Side-chain recognition between a nanobody and a YdhG-like protein

The target was a YdhG-like domain-containing protein from Bacillota: MVKTTYRTIQDYVQGCDEEYRGRIQDILSICRELVPDAEEKISWGLPTFLYHGYLVQVGQCKGYIGFYPGDDAIREFQEELASYKCTKTAIHLPLHEKLPLALIRRILIFCKEYNETHD

The starting binder was a nanobody of 124 residues: QVQLQESGGGLVQAGGSLRLSCATSTHRSKYYDMAWFRQAPGKEREFVAVLSGFRDITDYANSVKNRFTISRDNAKNTVYLQMNSLKPEDTAVYYCAAGLAADSPTDPSDYDNWGQGTQVTVSS

Modelled complex:
């Protein structure tokens, strides 16, 4: 079941539990810095960035931040992601650990460039 | 633009099964919300099933829940609708649709790309 109670990413963040907000905002800030032309929306209940197609989603999950850069990115960075729980399309960023902001940045640069060359 | 081509429709007896296929023109279709809609004569196009891009979240119209299953095979760039326990009221043209990051996944207006449709006829 999809819940669509938020119309904007700003509203989504304000609705997050306190311990999630800063971390999600840090990731959103990197997305906006690296891909200022990306379209932002809520899709399937999560903050979503589009840039020459799907770029990334990010959101609050129980006990972790869900970071969804797609299976191409996860395969590309699988060695650096060895210490994180990943699904085919998602990276689980534990809530009570320091965010790997440098790695997140590199992943987003990959996603941006991938979309530009495969559009 | 994703090009979509449906196949697998036909005539089937009530209680029977069919599997519809929707071939997509791109390996990146895995990032699209993929949906099936149907339209019976004289009726509005109605939502049947959707598979979200990426996270593979599914949703179904109440009238088909537990009888129909949407799935995808990314290696073949194809989305399927398995239809079991078919009823005469399932008779319609079935359309495959693709949208990027749908706001309202059950709303046809959220989908930019549509196939031509395939007829499913269920006889009693």
């Amino acid at each position: 079941m999809v819940k669509t109670t938020y119309r904007t990413i700003q509203d989504y963040v304000q609705g997050c539990d306190e311990e999630y907000r800063g971390r999600i905002q840090d990731i959103l800030s990197i997305c906006r810095e690296l891909v200022p032309d990306a379209e932002e929306k809520i899709s399937w209940g999560l903050p979503t960035f589009l840039y020459h197609g799907y770029l990334v989603q990010v959101g609050q999950c129980k006990g972790y931040i869900g970071f969804y850069p797609g299976d191409d990115a996860i395969r590309e960075f699988q060695e650096e992601l060895a210490s994180y729980k990943c699904t085919k399309t998602a990276i689980h960023l534990p809530l009570h650990e320091k965010l790997p902001l440098a790695l997140i940045r590199r992943i987003l640069i990959f996603c941006k460039e991938y979309n530009e060359t495969h559009d | 633009q994703v090009q979509l081509q449906e196949s697998g429709g036909g005539l089937v007896q009530a209680g029977g099964s069919l599997r519809l296929s929707c071939a997509t023109s791109t390996h990146r279709s895995k990032y699209y919300d993929m949906a099936w809609f149907r339209q019976a004569p004289g009726k509005e196009r109605e939502f049947v099933a959707v598979l979200s891009g990426f996270r593979d979240i599914t949703d179904y119209a109440n009238s088909v829940k537990n009888r129909f299953t949407i799935s995808r095979d990314n290696a073949k760039n194809t989305v399927y609708l398995q239809m079991n326990s078919l009823k005469p009221e399932d008779t319609a043209v079935y359309y495959c649709a693709a949208g990027l990051a749908a706001d309202s996944p059950t709303d046809p207006s959220d989908y930019d790309n549509w196939g031509q449709g395939t007829q499913v006829t269920v006889s009693s």

The site centred on target W44, which was surrounded by binder D33, V50, S52, I57 and P105. Binder F54 and R55, in CDR2, lay against a largely aromatic patch including target Y54 and Y68. CDR1 reached the acidic target pair D71 and D72, while CDR3 met the target strand bearing K41 and S43.

All structures and outcomes here were computed, and none was measured. Numbering runs sequentially along each chain, without an antibody scheme. Mutations were always in the binder, and each variant was built on and compared with the best design so far, called the reference.

With Y31->N in CDR1, binding was predicted to be better. The tyrosine had touched target Y54 and hydrogen-bonded to target D71 and D72, whereas asparagine only grazed the surface. Binder A101 and A102 also lost backbone bonds to target S43. However, binder D33 gained a hydrogen bond to target Y54, and binder F54 reached target L55, so the smaller residue may have let its neighbours settle closer. This variant became the reference.

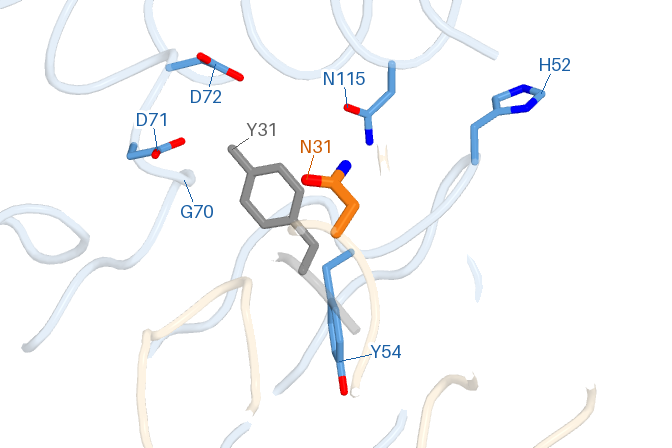
Y31->N near target Y54, D71, D72 and N115, with the old side chain gray, the new one orange and target residues blue. Throughout, dashed lines are the polar contacts of just the one model drawn; the text goes by what most predictions agree on, which may be fewer bonds.

D33->M/D103->E was predicted to be severely detrimental to binding, and no reliable bound structure emerged. Binder D33 had hydrogen-bonded to target W44 and Y54, while binder D103 merely brushed target I42. Losing the D33 bonds was the likelier cause, though the pair could not establish that.

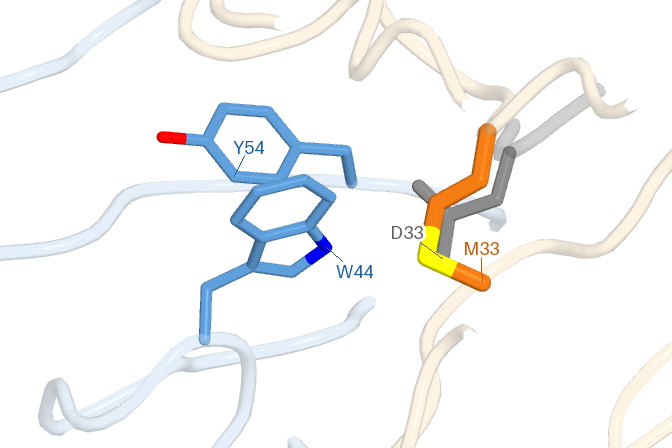
D33->M beside target W44 and Y54.

For F54->H, binding was expected to be weaker. Phenylalanine had spread across target Y54 through Q57 and Y68 through G70, but histidine retained only target Y54 and Q57. Binder D33 also lost hold of target Y54. The smaller, more polar ring apparently suited this patch less well.

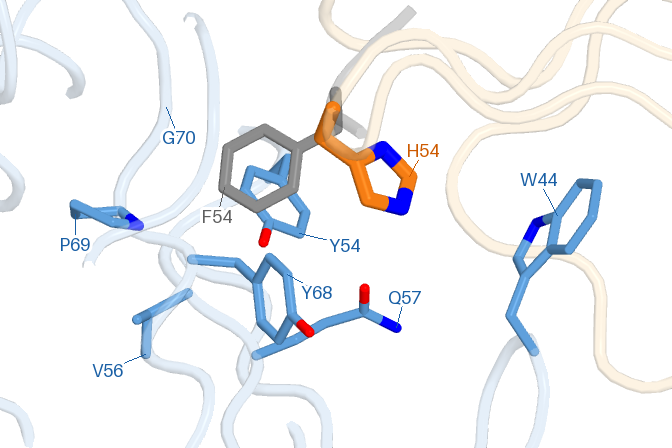
F54->H among target Y54, V56, Q57 and Y68.

The prediction for I57->S in CDR2 was a loss of affinity. Both residues touched target W44, but serine offered the indole less nonpolar surface. Binder R72 also came near target K88, possibly adding repulsion.

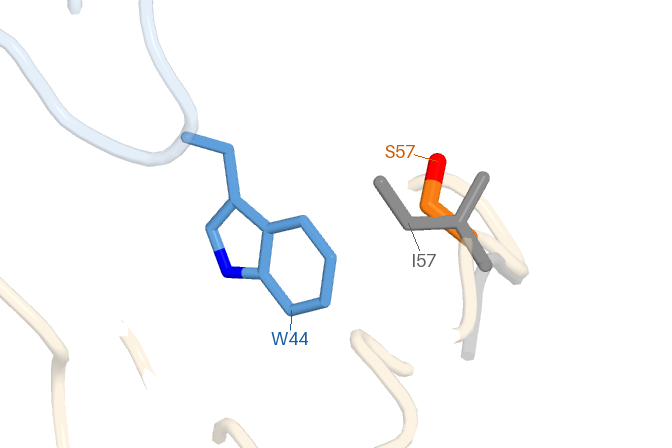
I57->S beside target W44.

The computed effect of R28->S on binding was negligible. Arginine had bonded to the backbone of target H52 and H118 and rested against target H118 and D119. Serine kept only the bond to target H118, suggesting that the long side chain contributed little. The reference retained R28.

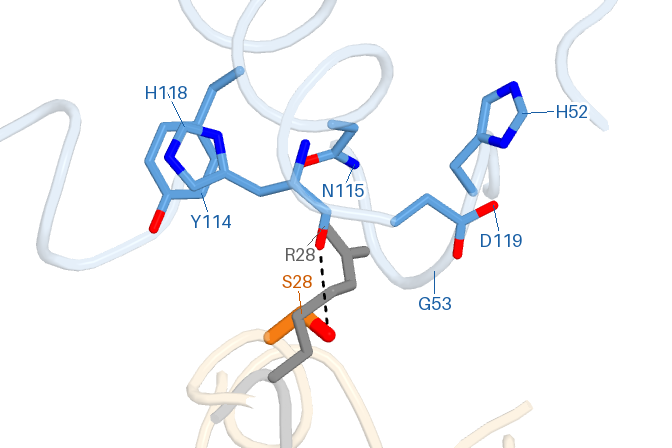
R28->S near target H52, H118 and D119.

With R55->F/A102->S, predicted binding was poorer. Binder R55 had hydrogen-bonded to target Q57 and the backbone of target W44. Phenylalanine lay among the target's aromatic rings but could make neither bond. Binder S102 gained a bond to target K41, so the loss plausibly arose at position 55, although neither mutation was tested alone.

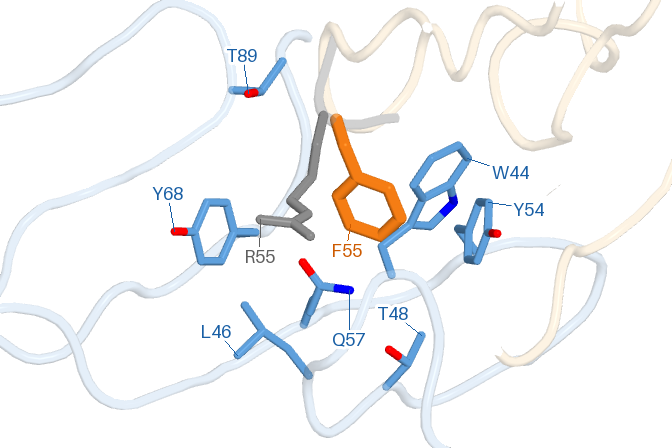
R55->F among target W44, L46, Q57 and Y68.

S52->N/A102->G was modelled as beneficial for binding. Binder N52 touched target W44 just as serine had, while binder G102 gave up alanine's contact with target K41 and only skimmed target S43 and W44. These contacts did not explain the gain, and neither mutation could be credited separately. Both entered the reference.

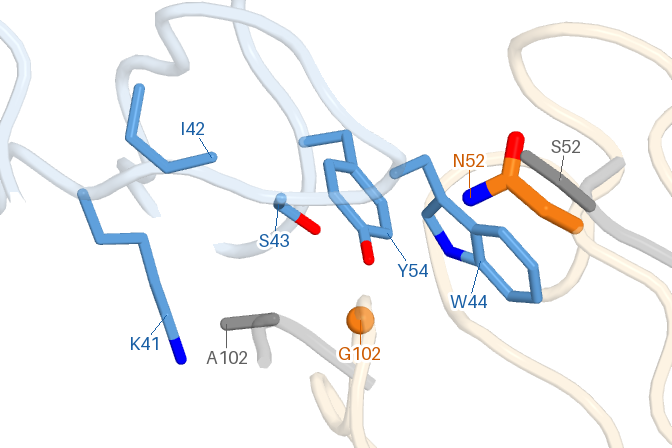
S52->N/A102->G near target K41, S43 and W44.

For F54->L, expected binding was on par with the reference. Leucine kept target Y54, V56, Q57 and Y68 but no longer reached target L55, P69 or G70. Set beside the histidine result, this suggested that hydrophobicity mattered more than a ring. The reference kept F54.

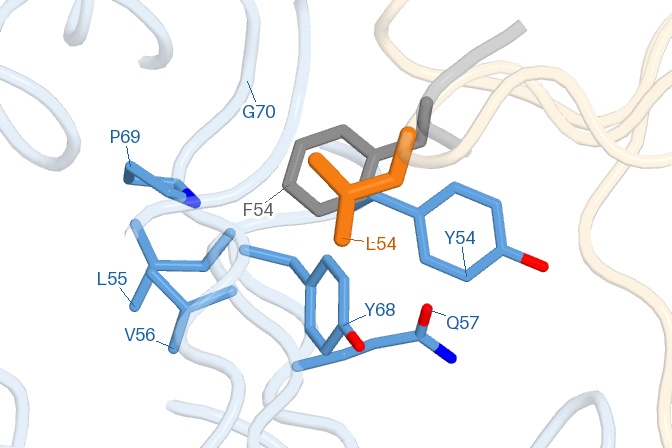
F54->L among target Y54, V56, Q57 and Y68.

D33->L was predicted to weaken binding sharply. Leucine still touched target W44 and Y54 but could not hydrogen-bond to them, and binder R55 lost its bond to the target W44 backbone. Tryptophan and tyrosine carry polar groups on their rings, and these seemed to need an acceptor here.

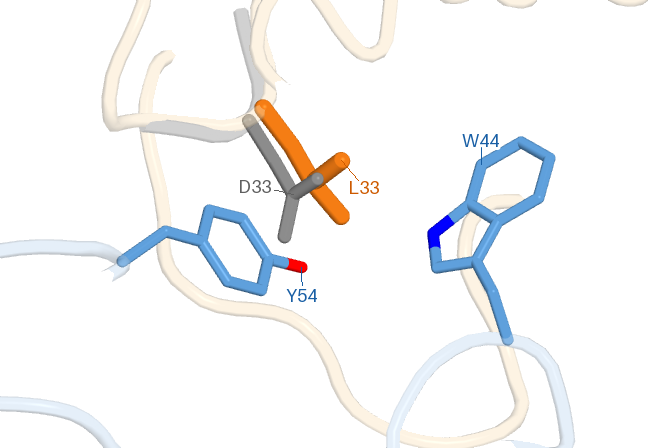
D33->L beside target W44 and Y54.

The modelled effect of F54->L/D56->V on binding was neutral. Leucine again covered less of the patch. Binder D56 had only brushed target K88 and T89, and valine remained similarly marginal, which probably explained the tolerance. Neither mutation was kept.

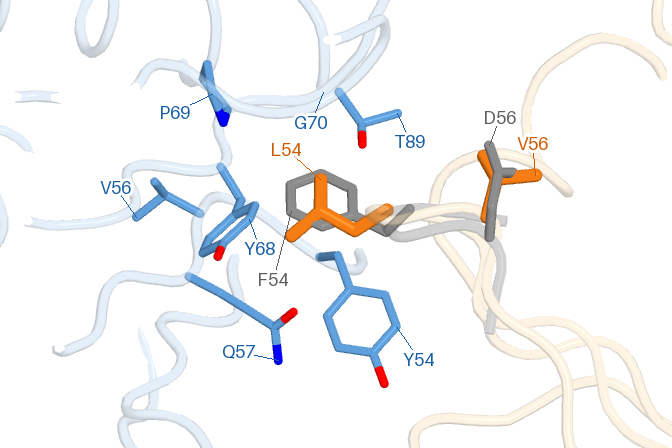
F54->L/D56->V near target Y54, V56, Q57 and T89.

With N52->D/D59->S, binding was predicted to be much poorer. Binder D52 still touched target W44, while binder S59 lost a faint contact with it. In CDR1, N31 lost a hydrogen bond to target N115 and Y32 left target G53. A new negative charge against the indole, which binder D33 also engaged, may have been costly, but the two effects were not separated.

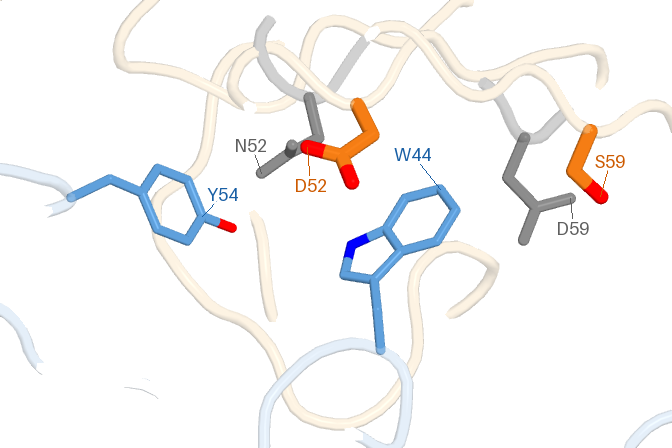
N52->D/D59->S near target W44 and Y54.

R28->Y/R55->G was computed to be strongly detrimental to binding. Neither new residue held steady contact with the target. Binder F54 shifted from target L55 and Y68 toward target T89, and binder K30 lost its salt bridge to target D71. Since position 28 had tolerated serine, removal of R55 from target L46, Q57 and Y68 was the more probable cause, though tyrosine could have contributed.

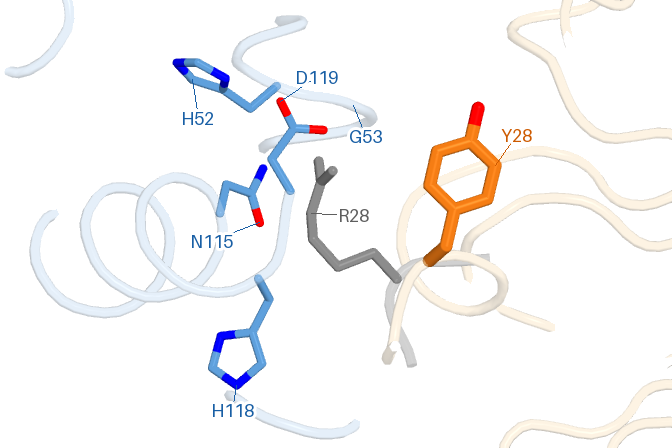
R28->Y near target H52, H118 and D119.

For D33->V, binding was expected to be weaker. Like leucine, valine touched target W44 and Y54 without hydrogen-bonding, and binder R55 again lost its bond to the target W44 backbone. The penalty was milder, perhaps because valine was smaller, but it pointed to the same need for an acceptor.

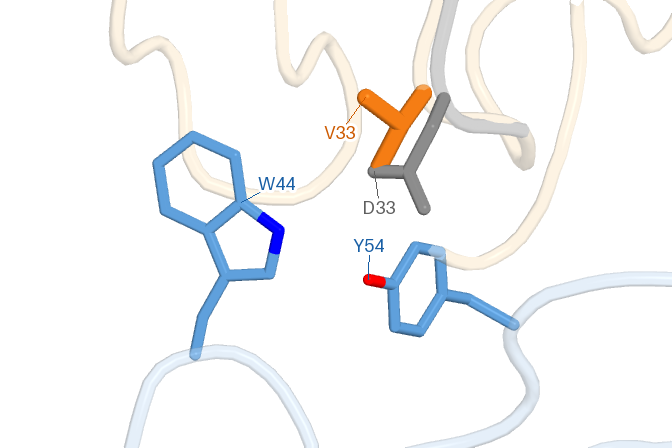
D33->V beside target W44 and Y54.

Y32->W/R55->L was predicted to lower affinity. Tryptophan touched target G53 as tyrosine had. Leucine preserved contact with target L46, Q57 and Y68 and gained a backbone bond to target T89, but lacked arginine's bond to the target W44 backbone. This again hinted that nonpolar bulk could not replace R55, although the tryptophan might have shared the blame.

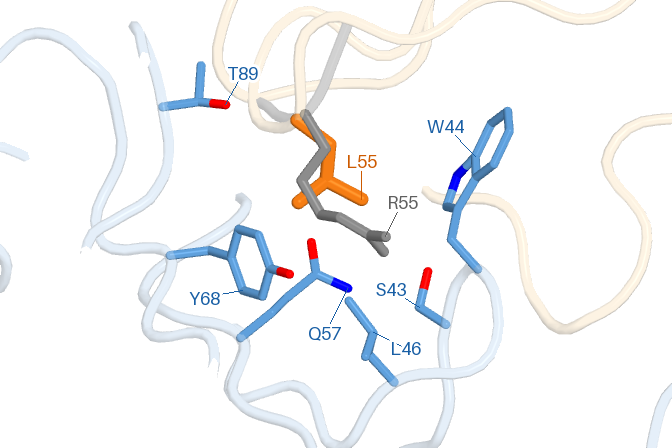
R55->L among target W44, L46, Q57 and Y68.

The predicted effect of F54->E on binding was highly unfavorable, and the complex could not be modelled with confidence. Glutamate would have placed a charge in the largely nonpolar patch that phenylalanine covered, near target D71. Desolvation and repulsion were both plausible costs.

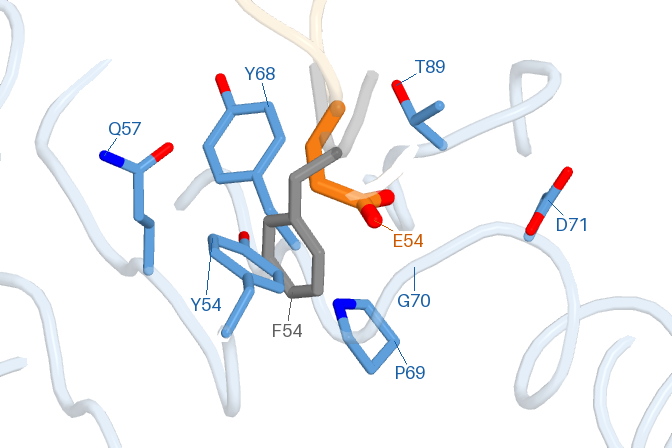
F54->E near target Y54, Y68 and D71.

With L100->T in CDR3, binding was predicted to be better. Leucine had rested on target L50, G53 and Y54. Threonine kept target L50 and Y54 and added backbone and side-chain hydrogen bonds to target K41. Binder Y32 gained a bond to the target G53 backbone, although binder R28 lost its bond to target H52. A small residue with both methyl and hydroxyl groups seemed to suit this boundary between nonpolar and charged surface. The variant became the reference.

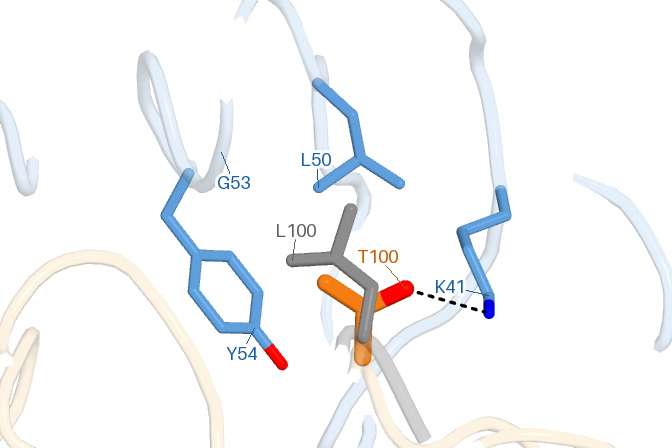
L100->T among target K41, L50, G53 and Y54.

The best design overall carried Y31->N/S52->N/L100->T/A102->G. Its modelled interface was confident, and it was predicted to bind far better than the starting nanobody.

Its sequence was: QVQLQESGGGLVQAGGSLRLSCATSTHRSKNYDMAWFRQAPGKEREFVAVLNGFRDITDYANSVKNRFTISRDNAKNTVYLQMNSLKPEDTAVYYCAAGTAGDSPTDPSDYDNWGQGTQVTVSS

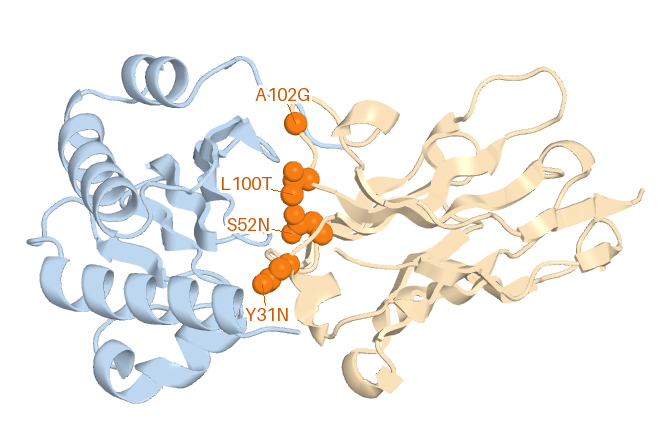
The whole final complex, with the target pale blue, the binder pale orange and side chains that differ from the start as orange spheres.

The predictions favored a binder that met target W44 and Y54 with both hydrogen bonds and nonpolar cover. Binder position 33 called for aspartate over hydrophobic residues, position 57 for isoleucine over serine, and position 54 for phenylalanine or leucine over histidine or, especially, glutamate. Arginine appeared preferable at binder position 55, and a negative charge looked best avoided at 52, though both inferences came from paired mutations. Around this core, the predictions favored compact polar residues in the binder, asparagine at 31 and threonine at 100 facing target K41, along with the N52 and G102 pair. Binder positions 28 and 56 tolerated the loss of their charges and seemed to carry little of the interface.